# A minibinder against a YbaK domain protein

Let's begin with the surface our binder covers. It is a short stretch of helix with a loop at either end, where a methionine and a histidine sit among charged side chains. It belongs to a YbaK/aminoacyl-tRNA synthetase-associated domain-containing protein from a Candidatus Bathyarchaeota archaeon.

Here is the target: MGWSEAWSPMPKNWIEHTKQLIERHGIDAQILEHKDWGKESQTVAKALGVPVANILKALLCFSDGEPLLAMILGDDRLELGKLEMLLHADVRLGRAKELKSLGFTVGGIPAIGSGLRTFVDTKVLQKEFVIGSAGSPYVGIRLKPSDLVKLNGAIVADLAK

And here is the starting binder, 63 residues long: KKTAFDAFQEIKEKYPEPGEENERKFRKEMTKFLKEQGVAEKEIPRIADFAVKQYKKWLKAKQ

Predicted structure:
Amino acid sequence: MGWSEAWSPMPKNWIEHTKQLIERHGIDAQILEHKDWGKESQTVAKALGVPVANILKALLCFSDGEPLLAMILGDDRLELGKLEMLLHADVRLGRAKELKSLGFTVGGIPAIGSGLRTFVDTKVLQKEFVIGSAGSPYVGIRLKPSDLVKLNGAIVADLAK
Amino acid sequence: KKTAFDAFQEIKEKYPEPGEENERKFRKEMTKFLKEQGVAEKEIPRIADFAVKQYKKWLKAKQ
């Protein structure tokens, strides 16, 4: 799956797309619904009754005009300089307007299936499970970090402060 | 394992003042680190150029 997969049209329903990927790849994952807006990791953690350290944040970034995702734990902060040194290029956070223009909802960047070049922080791999978005700020996906990396074709690197 | 970011953080502190000589010394040390990591020789100038750019940004931000 990852970067080398042919670019597909943006799905009209990210939640259904996420469910299809779970089924197609046979991964051990669970869809979780909650009523609280998932913009903040603490809010999602409270709503789902899990530690904030198990929440996965997906952050939209841009490098040389190209979008990419950086994924870190909910209680961590992204160190842009680490990503810049990995890429040998300037990196900035994406703005909400840019996120929306790519077909995402704020607080709802899907943990799998976006088709964007993806980087996952090394600490994410230390967890038994993480909970990211299923493409909606109200719907999460609980999955193993190994499946997260595999389905995104992600590069694992030290990204957090 | 020491990353390019780790090396950058360490080396920049050795040369905390602006100047052409310090920039050259910073570049030399970063180049040495990249060679030690097995980075292809043809890639090193571009990567070192970026590192020097980041070093100069860091110096400017200290003012």

Every structure and every effect on binding you will meet is computed, and none is measured.

On the target, G81, K82, E84 and M85 lie in the helix, while E79, H88, A89 and D90 lie in loops. From the binder's first helix, F5 and F8 meet M85. From its third helix, I47, F50 and Q54 rest against the site, and K53 and K57 form salt bridges with D90. Each candidate is made from the best design so far and compared with it.

## Beside the target's histidine

We start with I47L, in the binder's third helix, where isoleucine lies against the target's H88. The result is a large predicted loss, and the calculation can no longer place the binder reliably. Leucine is just as big and hydrophobic but branches farther from the backbone, so shape probably matters here. We keep isoleucine.

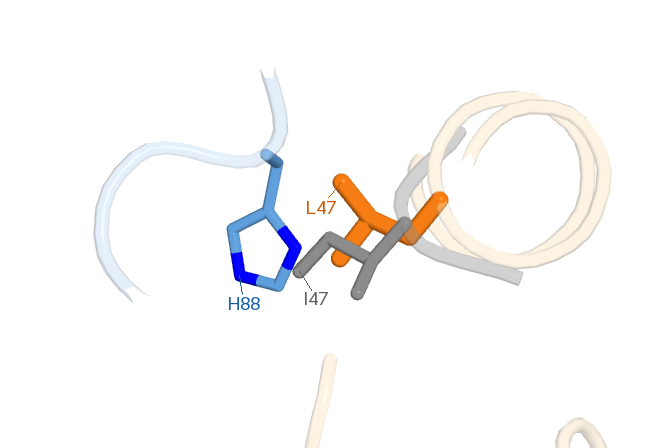
I47L beside the target's H88, with the old side chain in gray, the new one in orange and target residues in blue. Here and below, any dashes link polar atoms that lie close in one sampled model; the discussion ignores those that don't recur across predictions.

## The first helix and the methionine

The next candidate combines A4N, P18A and K25G. A4, in the first helix, only grazes the target's M85, while P18 in a loop and K25 in the second helix make no lasting contact with the target. The modelled interface improves greatly, and all three changes are carried forward. N4 now rests on M85 and hydrogen-bonds to its backbone, whereas A18 and G25 stay out of contact. The asparagine offers a plausible explanation, but we cannot separate its contribution from the others.

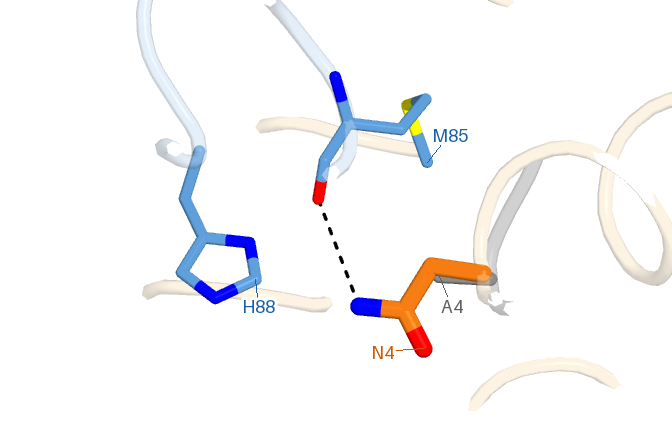
A4N with the target's M85 and H88.

One turn along the helix we try F8L, replacing a phenylalanine that leans on the target's M85. This gives a predicted gain, and leucine stays. It touches the same methionine, so the contacts alone don't explain the gain. Perhaps an aliphatic side chain fits there more comfortably than a rigid ring.

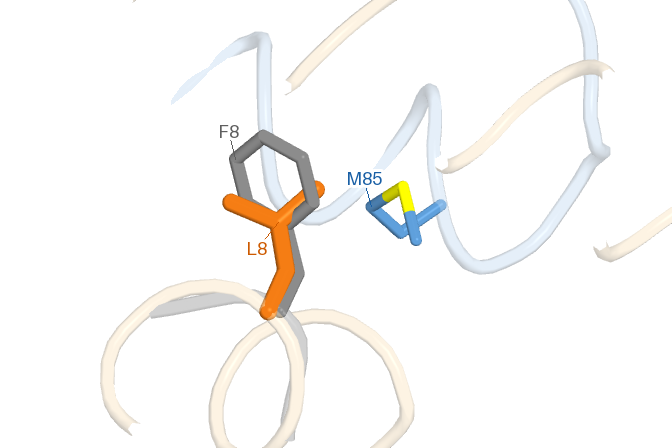
F8L next to the target's M85.

## The third helix across the site

Now consider Q54R. The binder's glutamine makes a hydrogen bond to the target's E84. The predicted effect is negative. Arginine does form salt bridges with both E84 and D90, but the binder's K57 loses its own bridge to D90. The new pairings may partly just displace an existing one, and we retain glutamine.

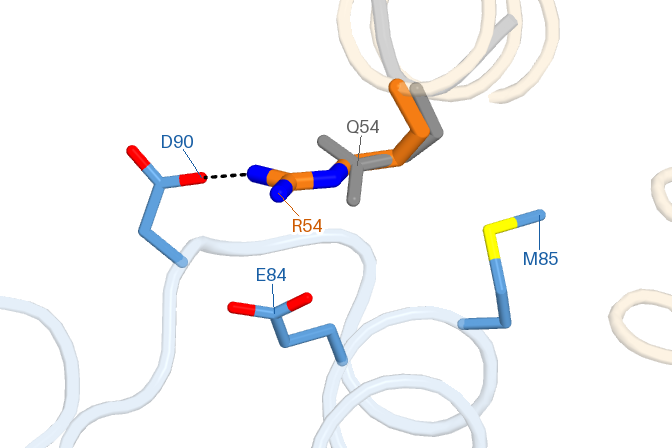
Q54R with the target's E84, M85 and D90.

R46Q, I47E and F50L come together in one candidate. R46 brushes the target's H88, I47 sits against it, and F50 spreads over E84, M85, H88, A89 and D90. The calculation strongly disfavors the combination and finds no dependable binding arrangement. Putting a charge at one hydrophobic contact while shrinking another could well be costly, though this candidate cannot tell us which change is responsible.

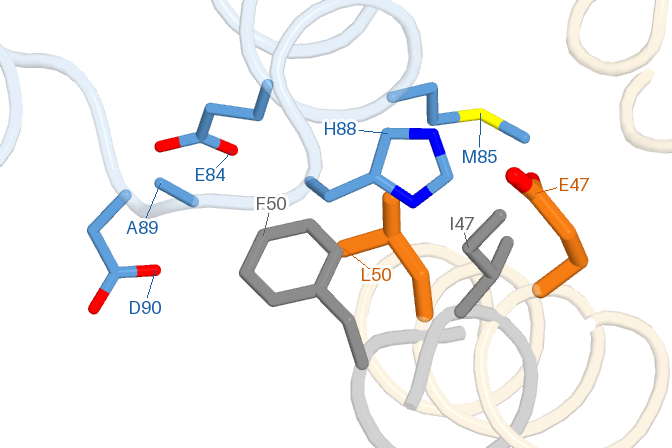
F50L and I47E with the target's E84, M85, H88, A89 and D90.

## Back along the first helix

With F5Y we add a hydroxyl to the binder ring that covers the target's E79, G81, K82 and M85. The modelled interface improves, and tyrosine joins the best design so far. Its neighbors are the same, and no new hydrogen bond appears to explain the result. One possibility is that a ring with a polar tip suits a patch bordered by charged residues.

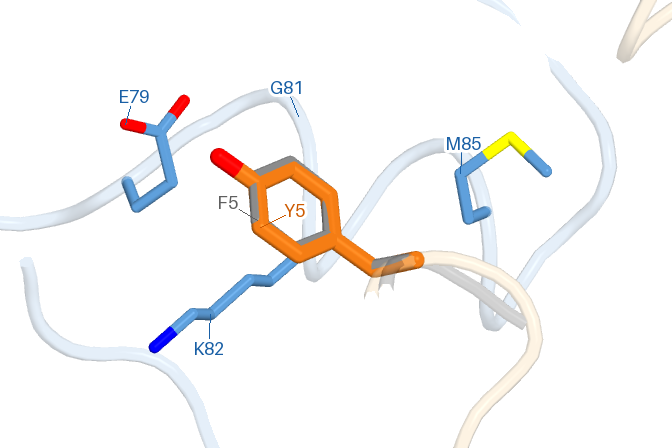
F5Y against the target's E79, G81, K82 and M85.

What about L8V, at the binder leucine that contacts M85? Here we get a large predicted loss, so leucine remains. Valine still touches the methionine, but it is shorter and less at home in a helix. Taking phenylalanine, leucine and valine together, I would infer that the position needs enough reach, with no benefit from a full ring.

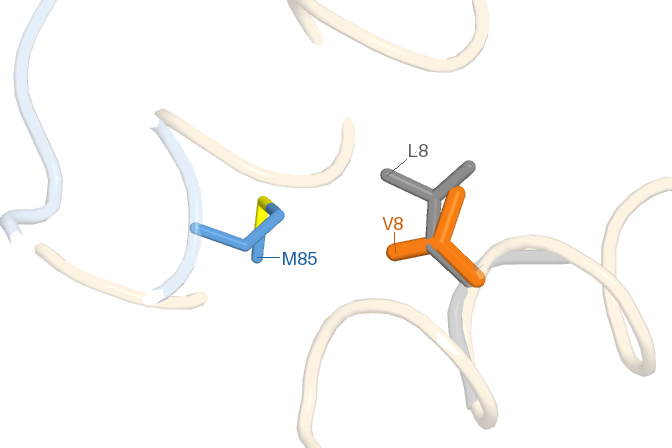
L8V beside the target's M85.

## The middle of the third helix

A51K replaces a binder alanine that makes only glancing contact with the target's M85. The modelled interface deteriorates sharply, leaving the binder's position uncertain. A long, charged side chain may find neither room nor a partner beside the methionine.

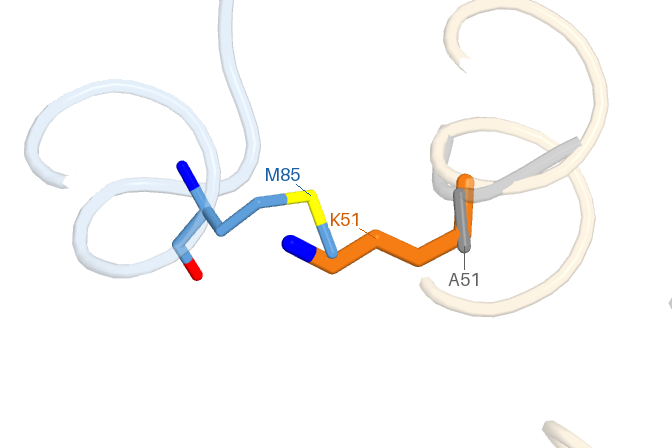
A51K near the target's M85, with the variant laid onto the earlier design's pose.

A51Y puts an aromatic ring in place of that same lightly touching alanine. The predicted effect is strongly negative, with no trustworthy placement of the binder. Tyrosine is neutral, so charge cannot be the whole story at this position. Crowding would account for both results.

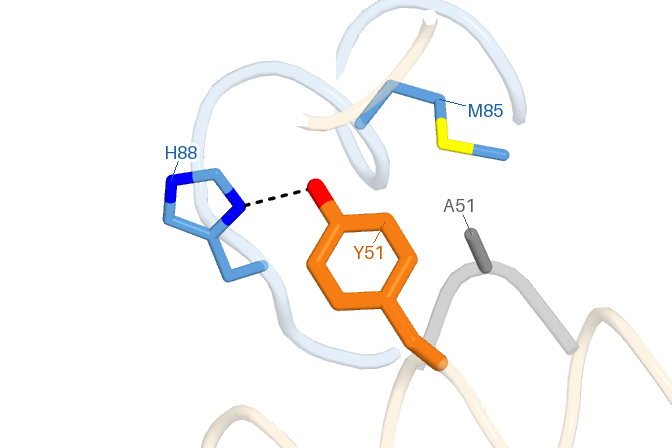
A51Y with the target's M85 and H88.

Next comes F50L by itself, at the binder ring that spans the target from E84 and M85 across to H88, A89 and D90. It brings a large predicted loss, and no reliable complex emerges. Leucine keeps the hydrophobic character but probably cannot cover what a broad, flat ring covers. This change alone could account for the earlier result with R46Q and I47E, whose own effects remain unknown.

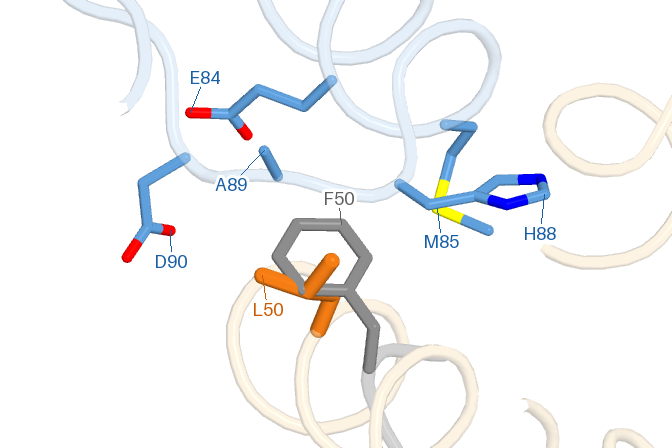
F50L with the target's E84, M85, H88, A89 and D90.

In Q54M, the binder glutamine that hydrogen-bonds to the target's E84 gives way to a nonpolar side chain of similar length. The calculation disfavors it. Methionine lies against E84 but does not replace the hydrogen bond, which suggests that this carboxylate is better served by a polar partner.

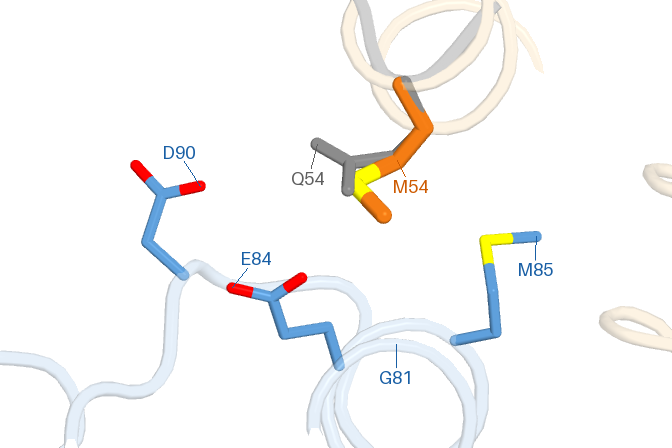
Q54M with the target's G81, E84, M85 and D90.

Now we combine I47P, F50L and A51L, altering the binder's contact with H88, its broad ring over the site and its light touch on M85. The modelled interface deteriorates severely, and the binder has no settled position. Proline tends to disrupt helices, and leucine may crowd position 51. But F50L gives a large predicted loss alone, so we learn little about the other two.

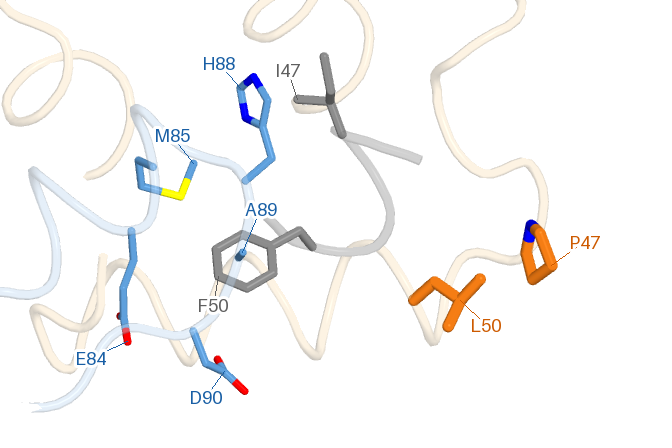
F50L and I47P with the target's E84, M85, H88, A89 and D90, the variant laid onto the earlier design's pose.

A51I offers a branched, hydrophobic side chain where the binder's alanine just reaches M85. The calculation strongly disfavors it and yields no convincing complex. Charged, aromatic and aliphatic replacements now share this outcome, so the likeliest reading is that there is little room here. We keep alanine.

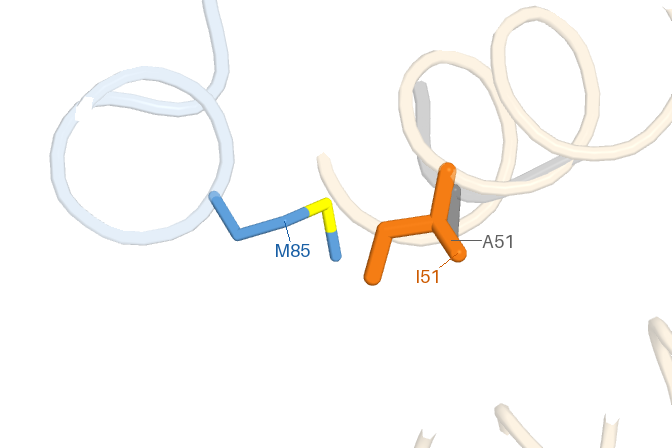
A51I beside the target's M85, with the variant laid onto the earlier design's pose.

## Across both contact helices

The following candidate carries L8Y, F50H and Q54E. Before these changes, L8 rests on the target's M85, F50 spans the site from E84 to D90, and Q54 hydrogen-bonds to E84. We see a large predicted loss, without a dependable arrangement to inspect. Glutamate could repel E84, histidine is smaller and more polar than phenylalanine, and tyrosine may be too bulky at position 8. Any of these could contribute.

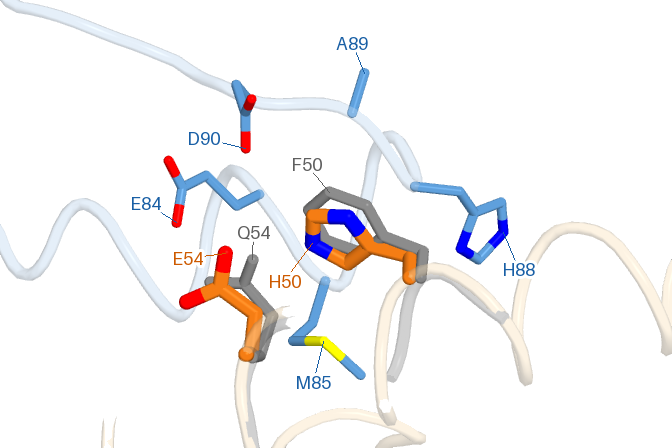
F50H and Q54E with the target's E84, M85, H88, A89 and D90, the variant laid onto the earlier design's pose.

At the edge of the interface, R46Y replaces a third-helix arginine that only skims the target's H88. The predicted effect is negative, and arginine stays. Tyrosine makes no persistent contact with the target. So little contact is lost that the cause is unclear, though arginine's charge or its role within the binder may matter.

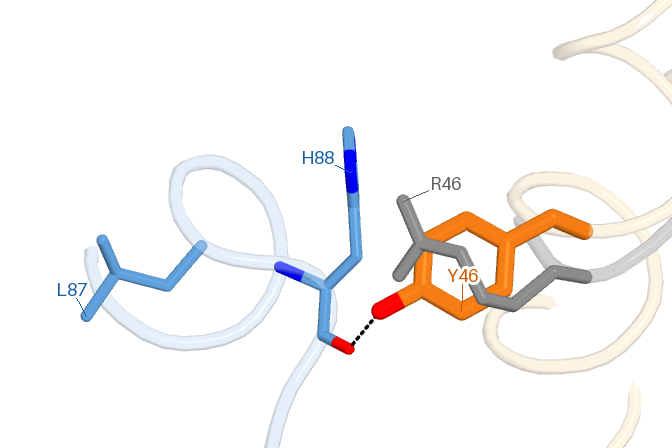
R46Y near the target's L87 and H88.

Over on the first helix, Y5Q exchanges the ring covering the target's E79, G81, K82 and M85 for an amide. The modelled interface deteriorates greatly, and the binder's placement becomes doubtful. Since phenylalanine and tyrosine both cover this patch, the ring is probably what counts. Glycine has no side chain, so G81 leaves a flat spot on which a ring can lie.

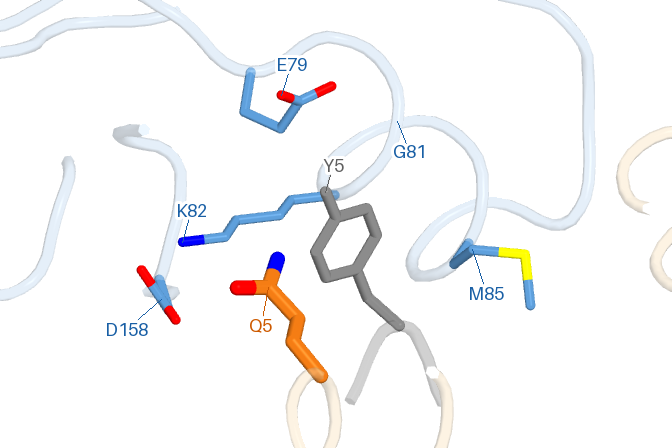
Y5Q with the target's E79, G81, K82, M85 and D158, the variant laid onto the earlier design's pose.

Then there is Q54V, at the third-helix glutamine that hydrogen-bonds to the target's E84. This is strongly disfavored by the calculation, which gives no credible binding geometry. Valine lacks both a polar tip and reach, and its branching suits a helix poorly. That may be why it fares worse than the longer arginine and methionine.

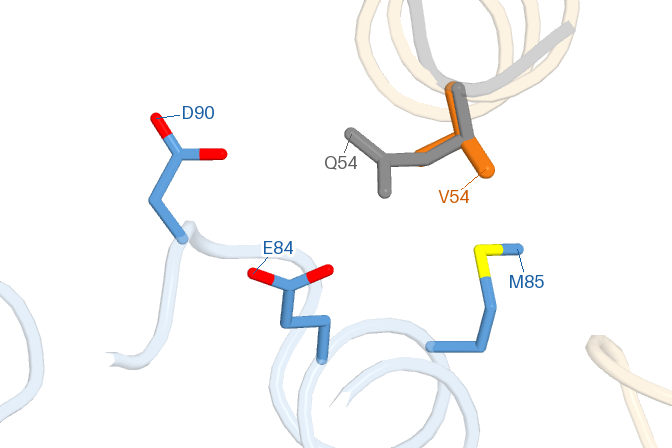
Q54V with the target's E84, M85 and D90.

## What this surface asks for

The best design overall carries A4N, F5Y, F8L, P18A and K25G. It shows a large predicted gain over the start, and its interface is modelled with confidence.

Here is its sequence: KKTNYDALQEIKEKYPEAGEENERGFRKEMTKFLKEQGVAEKEIPRIADFAVKQYKKWLKAKQ

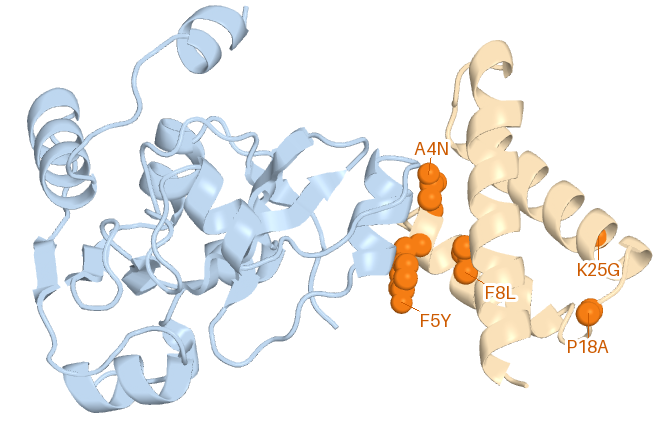
The whole final complex, with the target in pale blue, the binder in pale orange and the side chains that differ from the start as orange spheres.

The predictions favor a binder that gathers well-fitted side chains around the target's M85. On the first helix, that means an aromatic ring at position 5, preferably tyrosine, and leucine at position 8. N4 also lies against M85, although its backbone hydrogen bond is not seen in the final model and its benefit was never tested alone.

On the third helix, the predictions favor isoleucine at 47 against the target's H88, phenylalanine at 50 across the site, and a small alanine at 51. Glutamine at 54 supplies a neutral hydrogen-bond partner for E84, and arginine is preferred to tyrosine at 46. K53, which was never varied, pairs with D90, while the starting bridge from K57 is absent from the final model.

What the predictions disfavor is giving up the rings at 5 and 50, shortening position 8 to valine, enlarging position 51, or replacing glutamine 54 with arginine or a nonpolar side chain. Even leucine for isoleucine at 47 carries a large predicted cost, so on this surface the shape of a side chain appears to matter as much as its chemistry.